# An antibody against a dinitrogenase iron-molybdenum cofactor biosynthesis domain

The target is a dinitrogenase iron-molybdenum cofactor biosynthesis domain-containing protein from an Elusimicrobiota bacterium: MIIAATSMGETLDSAFCEKFGRAPYFIIYDTSSSSFKAVKNSAVLLDSGAGPEAVRQLSSFGVQILLAGHIGGNASSALEAAKIKAVTGFSSSKTVEQVLSDFGKNPE

The starting binder is an antibody Fv, numbered sequentially along each chain: VH: EVHLVESGGALVKPGGSLKLSCAASGFRFSLSRLSWVRQTPDKRLEWVATISHDGSSKYYPDSVKGQFTISRDNAKNTLYLQMSSLKSEDTAMYYCSIKNLLGTTYWGQGTSVTVSS VL: DVLMTQTPLSLPVSLGDQASISCKSSQSLLDSNGISDFEWYLQKPGQSPKLLVYKVSNKQSGVPDRFSGSGSGTDFTLKISRVEAEDLGTYYCFQSYHNSSAFGGGTKLEIK

Computed backbone of the complex, before any changes:
Amino acid sequence: MIIAATSMGETLDSAFCEKFGRAPYFIIYDTSSSSFKAVKNSAVLLDSGAGPEAVRQLSSFGVQILLAGHIGGNASSALEAAKIKAVTGFSSSKTVEQVLSDFGKNPE
Amino acid sequence: EVHLVESGGALVKPGGSLKLSCAASGFRFSLSRLSWVRQTPDKRLEWVATISHDGSSKYYPDSVKGQFTISRDNAKNTLYLQMSSLKSEDTAMYYCSIKNLLGTTYWGQGTSVTVSS
Amino acid sequence: DVLMTQTPLSLPVSLGDQASISCKSSQSLLDSNGISDFEWYLQKPGQSPKLLVYKVSNKQSGVPDRFSGSGSGTDFTLKISRVEAEDLGTYYCFQSYHNSSAFGGGTKLEIK
């Protein structure tokens, strides 16, 4: 299972980023190996359309689930088209690791 | 809190069949990779099966391939091990295990299987 | 299947000694991301095995600082800087790389 989290930095100890389209980094987490990669978000550089472009990047990494703070309407539509499930409401008061832990503990 | 409870262990005769269950709670079961591990009477630990989160991939060591079948029911949060053609060397304590999203492994208490005439 | 060769099979010690346990795999355990899904377990008499170290060197919560894991590729080591009575039991290495998993044969840490 490939899970993405929006991050202020390149490690699991980094603060979670509440912005989606212009988050500095994505942490791409592979649950089968319990390993991750940090990816710079190229959509940060865009004048507009950052949400849909961020979704395109996540789709290219095979992301199935996105952990995010808030998702705007255009990004939400793009995520649905890409078949990426968004779980929202996470806070920058937590690290990426804490967000992953909270997500894994919650029953379905 | 992660809870794993195995059941279905029994005394069976050689050539017999048995189905083990593992009831799970306290985590996102449908996103978790699950395994069966056994400990033989001489205290060796042996991995016997692994199943992917959606059940699409199943893995076995050569020693039990074709003899054991792992399965899961994500609606019931339950893991299964179907054992057939049981032999005396299959006598062991059988544990289910989970690796959480961060790589921490949890074990149940085990269920005892004895294969004896 | 990947073979895990664990040595020694028995390790007699006095309390306060340093202990070192080796585990060697028949294949490299490095994945394409440079990570090895390699673990150490301790089983005390009458108990189920408990995780000590995951991903080679990361200590599980509640594991004392005297334990350290190290290694790379095919060679892995667990060290105990000063053995205490609570450390006695059987240690197992475990890997789950390449859709195949395997335990080492175990090392019994016991009083000399």
């Amino acid at each position: 299972m490939i899970i993405a989290a929006t991050s202020m930095g390149e490690t699991l100890d980094s603060a979670f980023c509440e912005k989606f389209g212009r988050a500095p980094y994505f942490i791409i987490y592979d649950t089968s190996s319990s390993s991750f990669k940090a990816v710079k978000n190229s959509a940060v550089l865009l004048d507009s359309g950052a949400g849909p472009e961020a979704v395109r990047q996540l789709s290219s990494f095979g992301v199935q689930i996105l952990l995010a703070g808030h998702i705007g309407g255009n990004a939400s539509s793009a995520l649905e088209a890409a078949k990426i499930k968004a779980v929202t409401g996470f806070s920058s008061s937590k690290t990426v690791e804490q967000v992953l832990s909270d997500f894994g503990k919650n029953p379905e | 809190e992660v809870h794993l409870v195995e059941s279905g262990g029994a005394l069976v005769k050689p050539g017999g069949s048995l189905k083990l269950s593992c009831a799970a709670s306290g985590f996102r079961f449908s996103l978790s990779r699950l395994s069966w591990v056994r400990q033989t009477p001489d205290k060796r630990l042996e991995w016997v099966a692994t199943i992917s989160h959606d059940g699409s991939s199943k893995y076995y060591p050569d020693s039990v391939k074709g003899q054991f079948t792992i399965s899961r029911d994500n609606a019931k949060n339950t893991l299964y091990l179907q054992m057939s053609s049981l032999k005396s060397e299959d006598t062991a304590m059988y544990y289910c295990s989970i690796k959480n999203l961060l790589g921490t492994t949890y074990w149940g208490q085990g269920t005892s299987v004895t294969v004896s005439s | 299947d990947v073979l895990m060769t664990q040595t020694p099979l028995s390790l007699p010690v006095s309390l306060g000694d340093q202990a070192s346990i080796s585990c060697k795999s028949s294949q490299s355990l490095l994945d394409s991301n440079g990570i090895s899904d390699f673990e150490w377990y301790l089983q005390k008499p009458g108990q189920s095995p408990k995780l000590l170290v995951y991903k080679v060197s990361n200590k599980q919560s509640g594991v004392p600082d005297r334990f350290s894991g190290s290694g790379s590729g095919t060679d892995f080591t667990l060290k105990i800087s000063r053995v205490e009575a609570e450390d006695l039991g059987t240690y197992y290495c475990f890997q789950s790389y390449h859709n195949s998993s395997a335990f080492g044969g175990g090392t019994k840490l016991e009083i000399k």

The heavy chain meets a target helix running through Glu97, Leu100, Phe103 and Gly104, the tail beyond it, and nearby Met1, Tyr29, Thr31 and Ile65. The light chain lies beside the strand carrying target Ser34. All structures and effects here are computed, and none has been confirmed by experiment. Each variant is compared with the working design, the best one so far.

## The light-chain loops and the Ser34 strand

The first variant changes heavy-chain phenylalanine 29 to leucine and light-chain asparagine 33 to leucine. The phenylalanine only grazes target Glu108, and the asparagine brushes target Ser35 and Lys37. The predicted effect is strongly negative. No reliable complex emerges, which such faint contacts do not explain. Either residue may help shape its own loop.

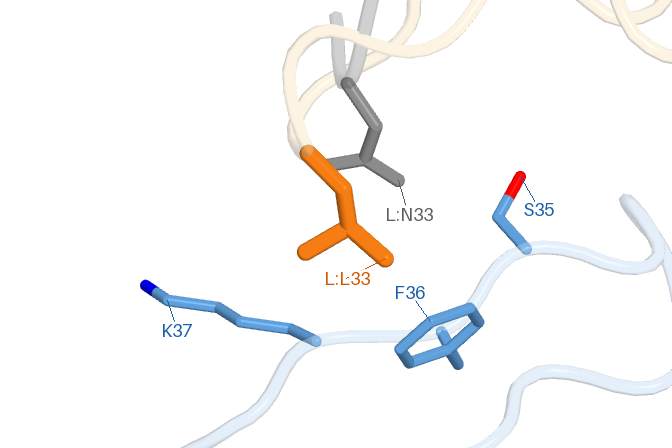
Light-chain asparagine 33 to leucine near target Ser35, Phe36 and Lys37, with the old side chain gray, the new one orange and target residues blue. The close-ups each come from a single predicted structure, whose polar contacts are dashed; the description keeps to bonds found in a majority of the models.

Next comes a single swap, light-chain aspartate 31 to asparagine, at a residue that scarcely reaches target Ser33. Here the predicted effect is positive, and this becomes the working design. Asn31 hydrogen-bonds to the backbone of target Ser34 and rests on Ser35. Light-chain Asn33 gains a hydrogen bond to the target Phe36 backbone, and light-chain Asp37 gains one to Ser34, while light-chain Lys55 loses its bond there. An amide can donate a hydrogen bond where a carboxylate cannot, which probably suits the exposed strand backbone.

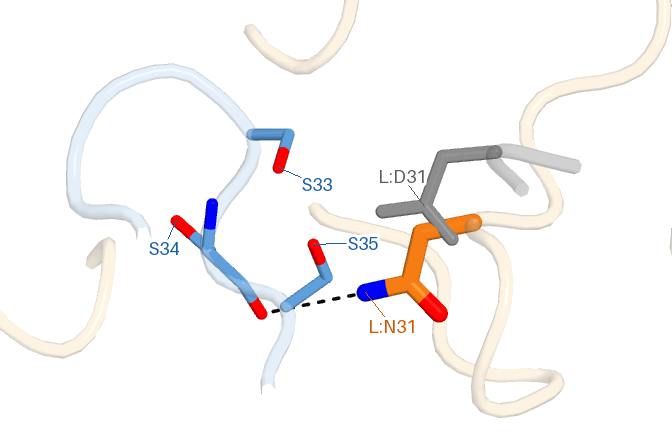
Light-chain aspartate 31 to asparagine beside target Ser33, Ser34 and Ser35, with the old binder laid onto the new pose.

Light-chain lysine 55 to serine alters a residue that now has no stable contact with the target. The predicted effect is sharply negative, and the complex cannot be placed with confidence. The contacts offer no explanation, although the lysine's positive charge may complement the acidic target Glu97.

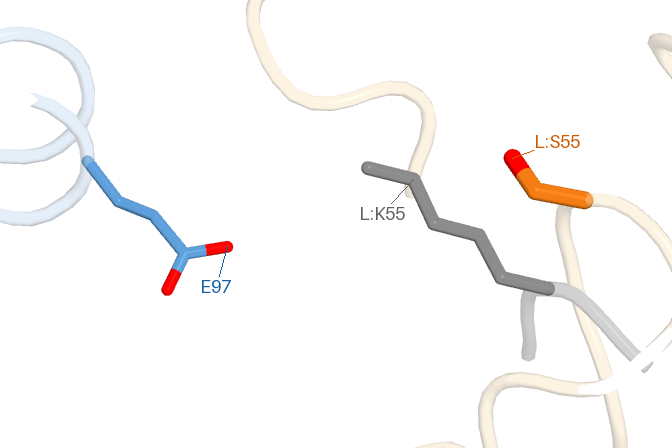
Light-chain lysine 55 to serine, shown with target Glu97.

Another variant combines heavy-chain phenylalanine 27 to valine, heavy-chain leucine 102 to lysine and light-chain asparagine 33 to tryptophan. Phe27 skims target Gly104 through Pro107, Leu102 lies against target Glu97, Leu100 and Ser101, and Asn33 holds the Ser35–Phe36 stretch. The predicted effect is negative. The binder shifts: Val27 makes no lasting contact, Lys102 forms salt bridges with target Asp13 and Glu97, and Trp33 spreads over target Ile2, Ile28, Asp30, Phe36 and Lys37. These gains apparently fail to repay the lost backbone hydrogen bonds, including those from heavy-chain Arg28 to target Phe103 and Gly104.

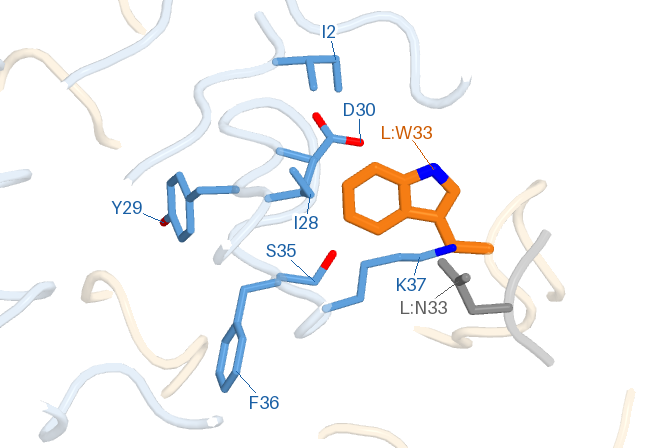
Light-chain asparagine 33 to tryptophan among target Ile2, Ile28, Asp30, Phe36 and Lys37, with the old binder laid onto the new pose.

## Heavy-chain CDR3 and its light-chain neighbours

Heavy-chain leucine 101 to isoleucine is paired with light-chain aspartate 37 to phenylalanine. The leucine touches target Thr31, Phe103 and Gly104 and bonds through its backbone to Tyr29, while the aspartate bonds to target Ser34. The pair has a positive predicted effect, and both swaps are kept. Ile101 retains the backbone bond and trades Phe103 for target Leu100. Phe37 leans on Ser34, and light-chain Tyr97 now meets target Ser33. A better nonpolar fit or the removal of a charge could be responsible, but the swaps are not tested apart.

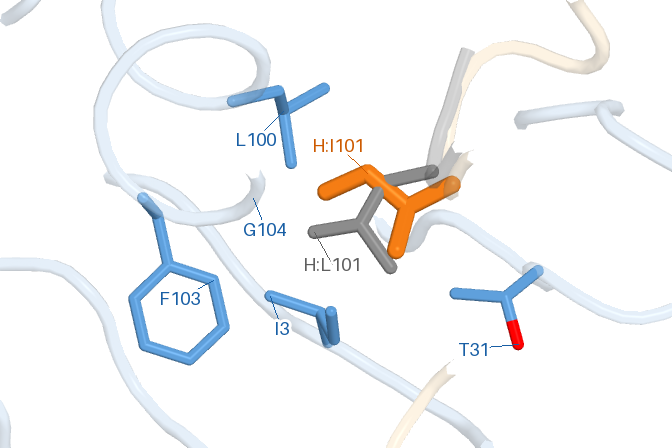
Heavy-chain leucine 101 to isoleucine near target Thr31, Leu100, Phe103 and Gly104.

Light-chain tyrosine 97 to leucine removes the ring resting on target Ser33. The predicted effect is neutral, so the working design stands. The leucine finds no steady partner, while heavy-chain Arg28 and Leu102 regain contact with target Gly104 and Glu97, respectively. The ring's contact seems dispensable.

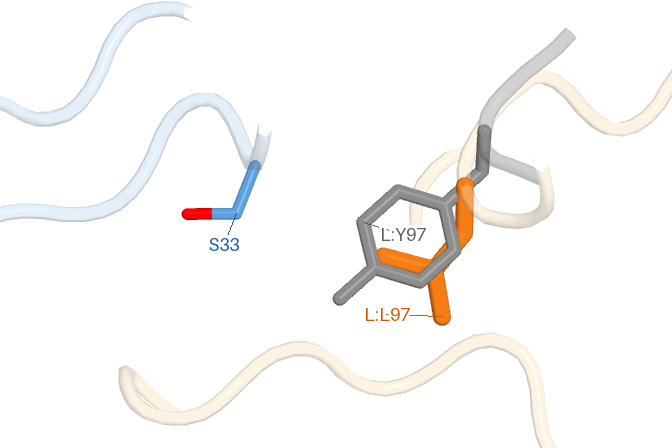
Light-chain tyrosine 97 to leucine beside target Ser33.

## Heavy-chain CDR1 and the end of the helix

Heavy-chain glycine 26 to glutamine, heavy-chain arginine 28 to asparagine and light-chain phenylalanine 37 to threonine arrive together. Gly26 grazes target Lys105, and Phe37 covers target Ser34. Arg28 lies along target Phe103, Asn106 and Glu108 and bonds to the backbone of Phe103, Gly104 and Asn106. The predicted effect is heavily negative. Asn28 keeps only Gly104, Gln26 has no stable contact, and Thr37 hardly reaches Ser34. Lost coverage in both chains is a plausible cause, despite a new salt bridge between light-chain Lys55 and target Glu97.

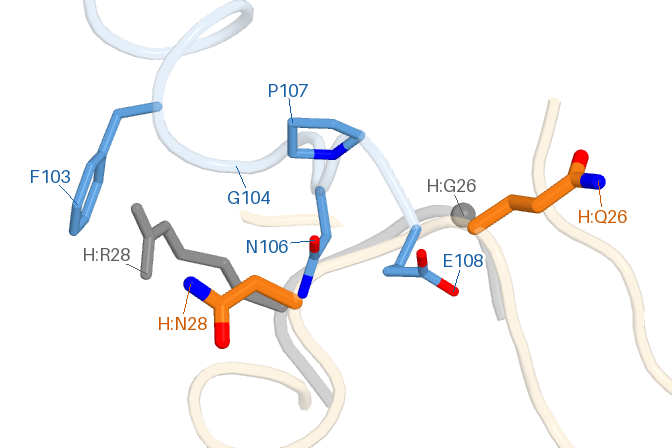
Heavy-chain arginine 28 to asparagine and glycine 26 to glutamine near target Phe103, Gly104, Asn106, Pro107 and Glu108.

Heavy-chain arginine 28 to valine changes that same residue on the helix end and tail, this time alone. The predicted effect is negative. Like asparagine, valine touches only target Gly104 and keeps the bond between the two backbones, which needs no particular side chain. A short residue here probably leaves too much of the target uncovered.

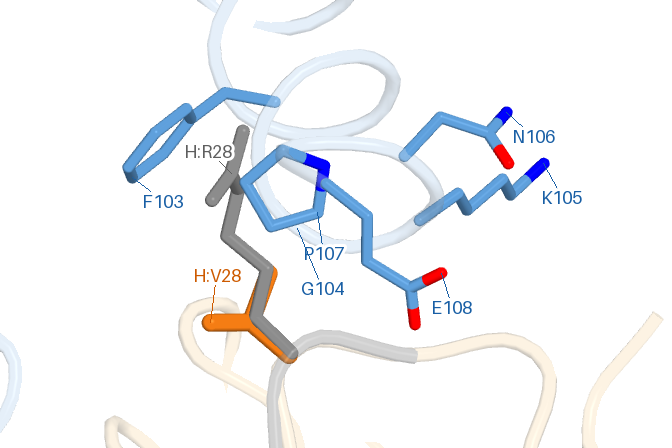
Heavy-chain arginine 28 to valine beside the target stretch from Phe103 to Glu108.

The next variant joins heavy-chain leucine 31 to valine, heavy-chain asparagine 100 to phenylalanine and light-chain tyrosine 97 to leucine. Leu31 touches target Met1, Ile65 and Phe103, Asn100 has no steady contact, and Tyr97 rests on target Ser33. With a positive predicted effect, all three enter the working design. Val31 gives up Ile65, while Phe100 and heavy-chain Phe27 both settle against target Lys105, whose long hydrocarbon stem can suit aromatic rings. Heavy-chain Ile101 exchanges its hydrogen bond to target Tyr29 for packing. Leu97 only brushes Ser33 and was neutral alone, so the gain probably comes from one or both heavy-chain swaps.

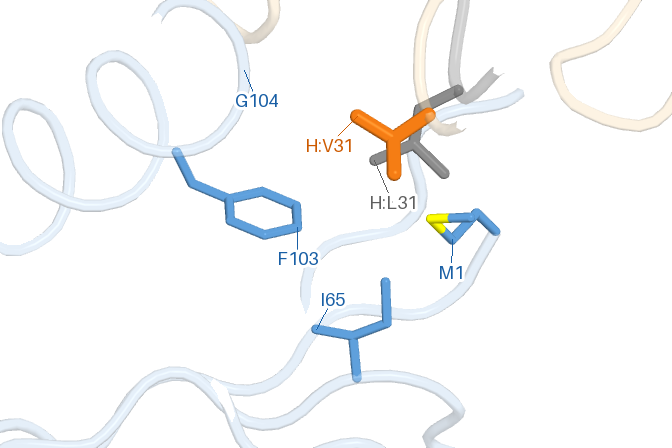
Heavy-chain leucine 31 to valine near target Met1, Ile65, Phe103 and Gly104.

## The helix face, the tail and the flanking strand

Heavy-chain leucine 102 to lysine returns, now with light-chain leucine 97 to threonine and histidine 98 to serine. Leu102 sits among target Leu12, Tyr29, Glu97 and Leu100, while the light-chain pair skims target Ser33 and Ser32. For this set, the predicted effect is negative. Lys102 touches only target Ser101, Thr97 loses contact, and Ser98 meets Ser33. Both variants with lysine here abandon Leu100, suggesting that a charge suits this largely nonpolar patch poorly, though neither isolates the swap.

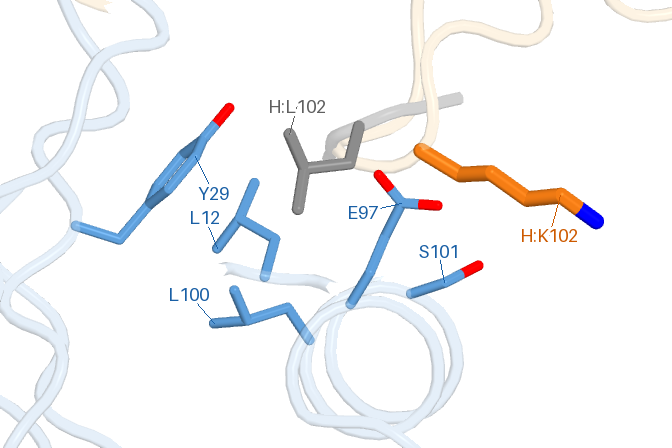
Heavy-chain leucine 102 to lysine near target Leu12, Tyr29, Glu97, Leu100 and Ser101.

Heavy-chain arginine 28 to tryptophan comes with heavy-chain threonine 104 to glycine and light-chain isoleucine 35 to methionine. Arg28 grips the helix end but sits near the like charge of target Lys85, and the other two have no lasting contacts. The predicted effect is positive, and all three are carried forward. Trp28 covers target Lys85, Val87, Phe103, Gly104, Pro107 and Glu108, with hydrogen bonds to Gly104, Asn106 and Glu108. Met35 reaches target Leu12 and Phe36, while the new glycine stays out of contact. Broader packing and relief of charge repulsion are likely contributors, but the credit belongs to the set.

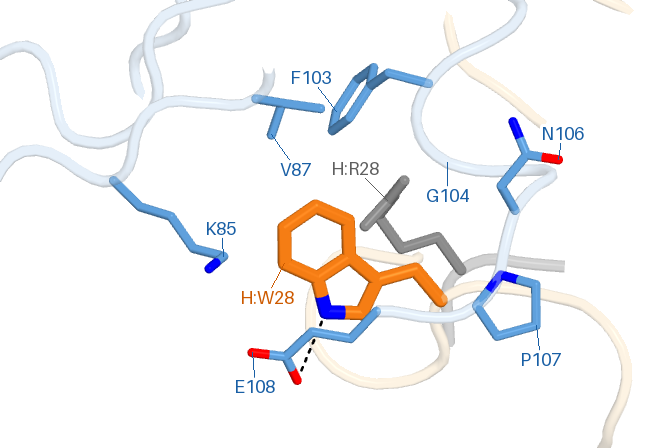
Heavy-chain arginine 28 to tryptophan among target Lys85, Val87, Phe103, Gly104, Asn106, Pro107 and Glu108.

Heavy-chain phenylalanine 27 to glutamate and leucine 102 to methionine replace the ring on target Lys105 and the residue in the Leu12–Tyr29–Leu100 patch. Their predicted effect is negative. Met102 keeps the leucine's contacts and adds target Ser101. Glu27 moves to target Pro107, however, and heavy-chain Trp28 leaves Lys85, Val87 and Phe103. Phe27 may help position its neighbour.

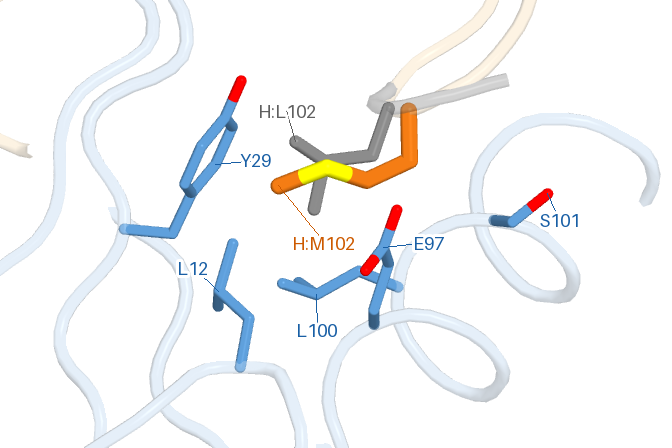
Heavy-chain leucine 102 to methionine near target Leu12, Tyr29, Glu97, Leu100 and Ser101.

Another set makes heavy-chain phenylalanine 100 to glutamine, light-chain asparagine 31 to tyrosine and light-chain asparagine 33 to leucine. Phe100 covers target Gly104 and Lys105, and the asparagines bond to the backbone of target Ser34 and Phe36. The predicted effect is severely negative. No dependable pose remains, perhaps because the helix and the strand lose anchors at once.

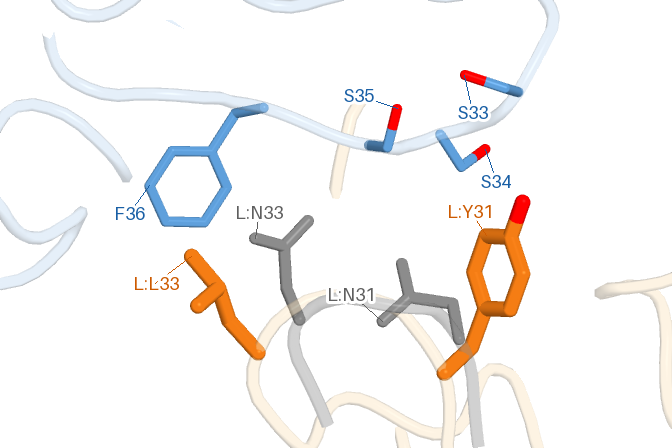
Light-chain asparagine 33 to leucine and asparagine 31 to tyrosine beside target Ser33 through Phe36.

Heavy-chain phenylalanine 27 to arginine accompanies heavy-chain serine 32 to isoleucine and light-chain serine 32 to aspartate. Phe27 rests on target Lys105, and the serines graze target Gly104 and Ser35, respectively. A large negative effect is predicted. Arg27 forms a salt bridge with target Glu108, Ile32 meets Gly104, and Asp32 has no stable partner. Heavy-chain Trp28 again leaves Lys85, Val87 and Phe103. Seeing this with either charge at position 27 suggests that the missing ring matters.

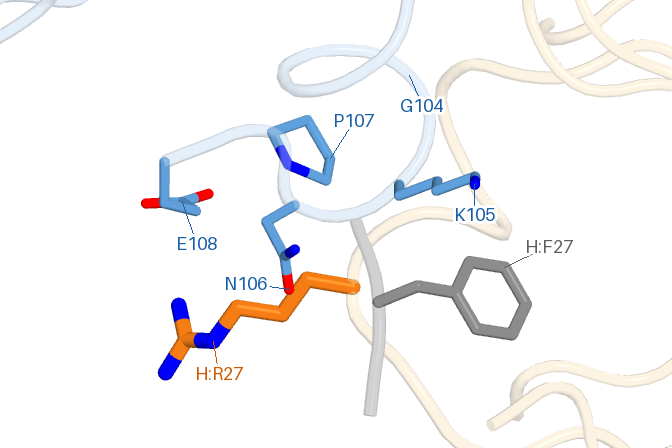
Heavy-chain phenylalanine 27 to arginine beside target Gly104 through Glu108.

Heavy-chain tryptophan 28 to aspartate and light-chain asparagine 33 to isoleucine replace the ring spanning target Val87, Phe103 and the tail, and the amide bonded to target Phe36. The predicted effect is strongly negative. No trustworthy complex forms. Aspartate is probably too short and may repel target Glu108, and isoleucine's side chain cannot hydrogen-bond.

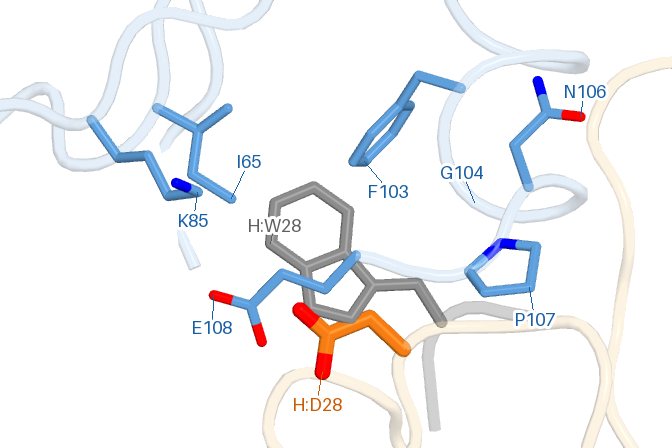
Heavy-chain tryptophan 28 to aspartate near target Lys85, Phe103, Pro107 and Glu108, with the variant laid onto the earlier design's pose.

## What this target wants from a binder

The best design overall is the variant that introduced heavy-chain Trp28 and Gly104 with light-chain Met35: VH: EVHLVESGGALVKPGGSLKLSCAASGFWFSVSRLSWVRQTPDKRLEWVATISHDGSSKYYPDSVKGQFTISRDNAKNTLYLQMSSLKSEDTAMYYCSIKFILGGTYWGQGTSVTVSS VL: DVLMTQTPLSLPVSLGDQASISCKSSQSLLNSNGMSFFEWYLQKPGQSPKLLVYKVSNKQSGVPDRFSGSGSGTDFTLKISRVEAEDLGTYYCFQSLHNSSAFGGGTKLEIK

Its predicted improvement over the start is large, and its interface is modelled with confidence.

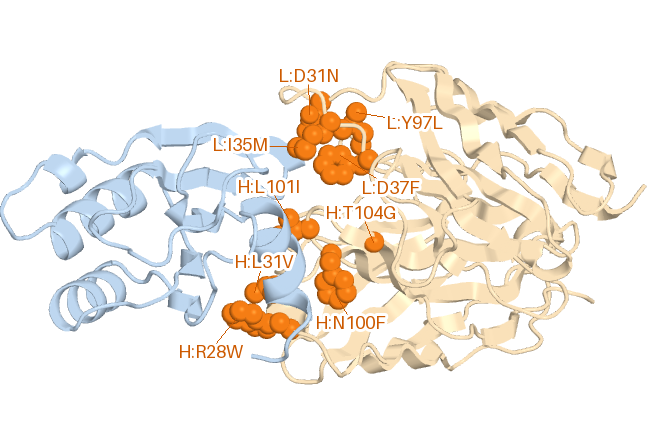
The final complex, with the target pale blue, the binder pale orange and side chains that differ from the start as orange spheres.

On the heavy chain, the predictions favor a large side chain at position 28, with tryptophan covering target Val87, Phe103 and the tail. Aromatic rings at 27 and 100 lie against target Lys105. Aliphatic residues at 31, 101 and 102 cover target Met1, Leu12, Tyr29, Leu100 and Phe103.

On the light chain, they favor asparagines at 31 and 33 for the backbone of target Ser34 and Phe36, with nonpolar Met35 and Phe37 alongside. Lys55 is worth keeping, and in the final model it forms a salt bridge with target Glu97.

The predictions disfavor short side chains at heavy-chain 28 and serine at light-chain 55. They also caution against charges at heavy-chain 27 or 102 and hydrophobic replacements for light-chain Asn33, although these appear only alongside other swaps. New salt bridges do not rescue the variants here that give up established packing or backbone hydrogen bonds.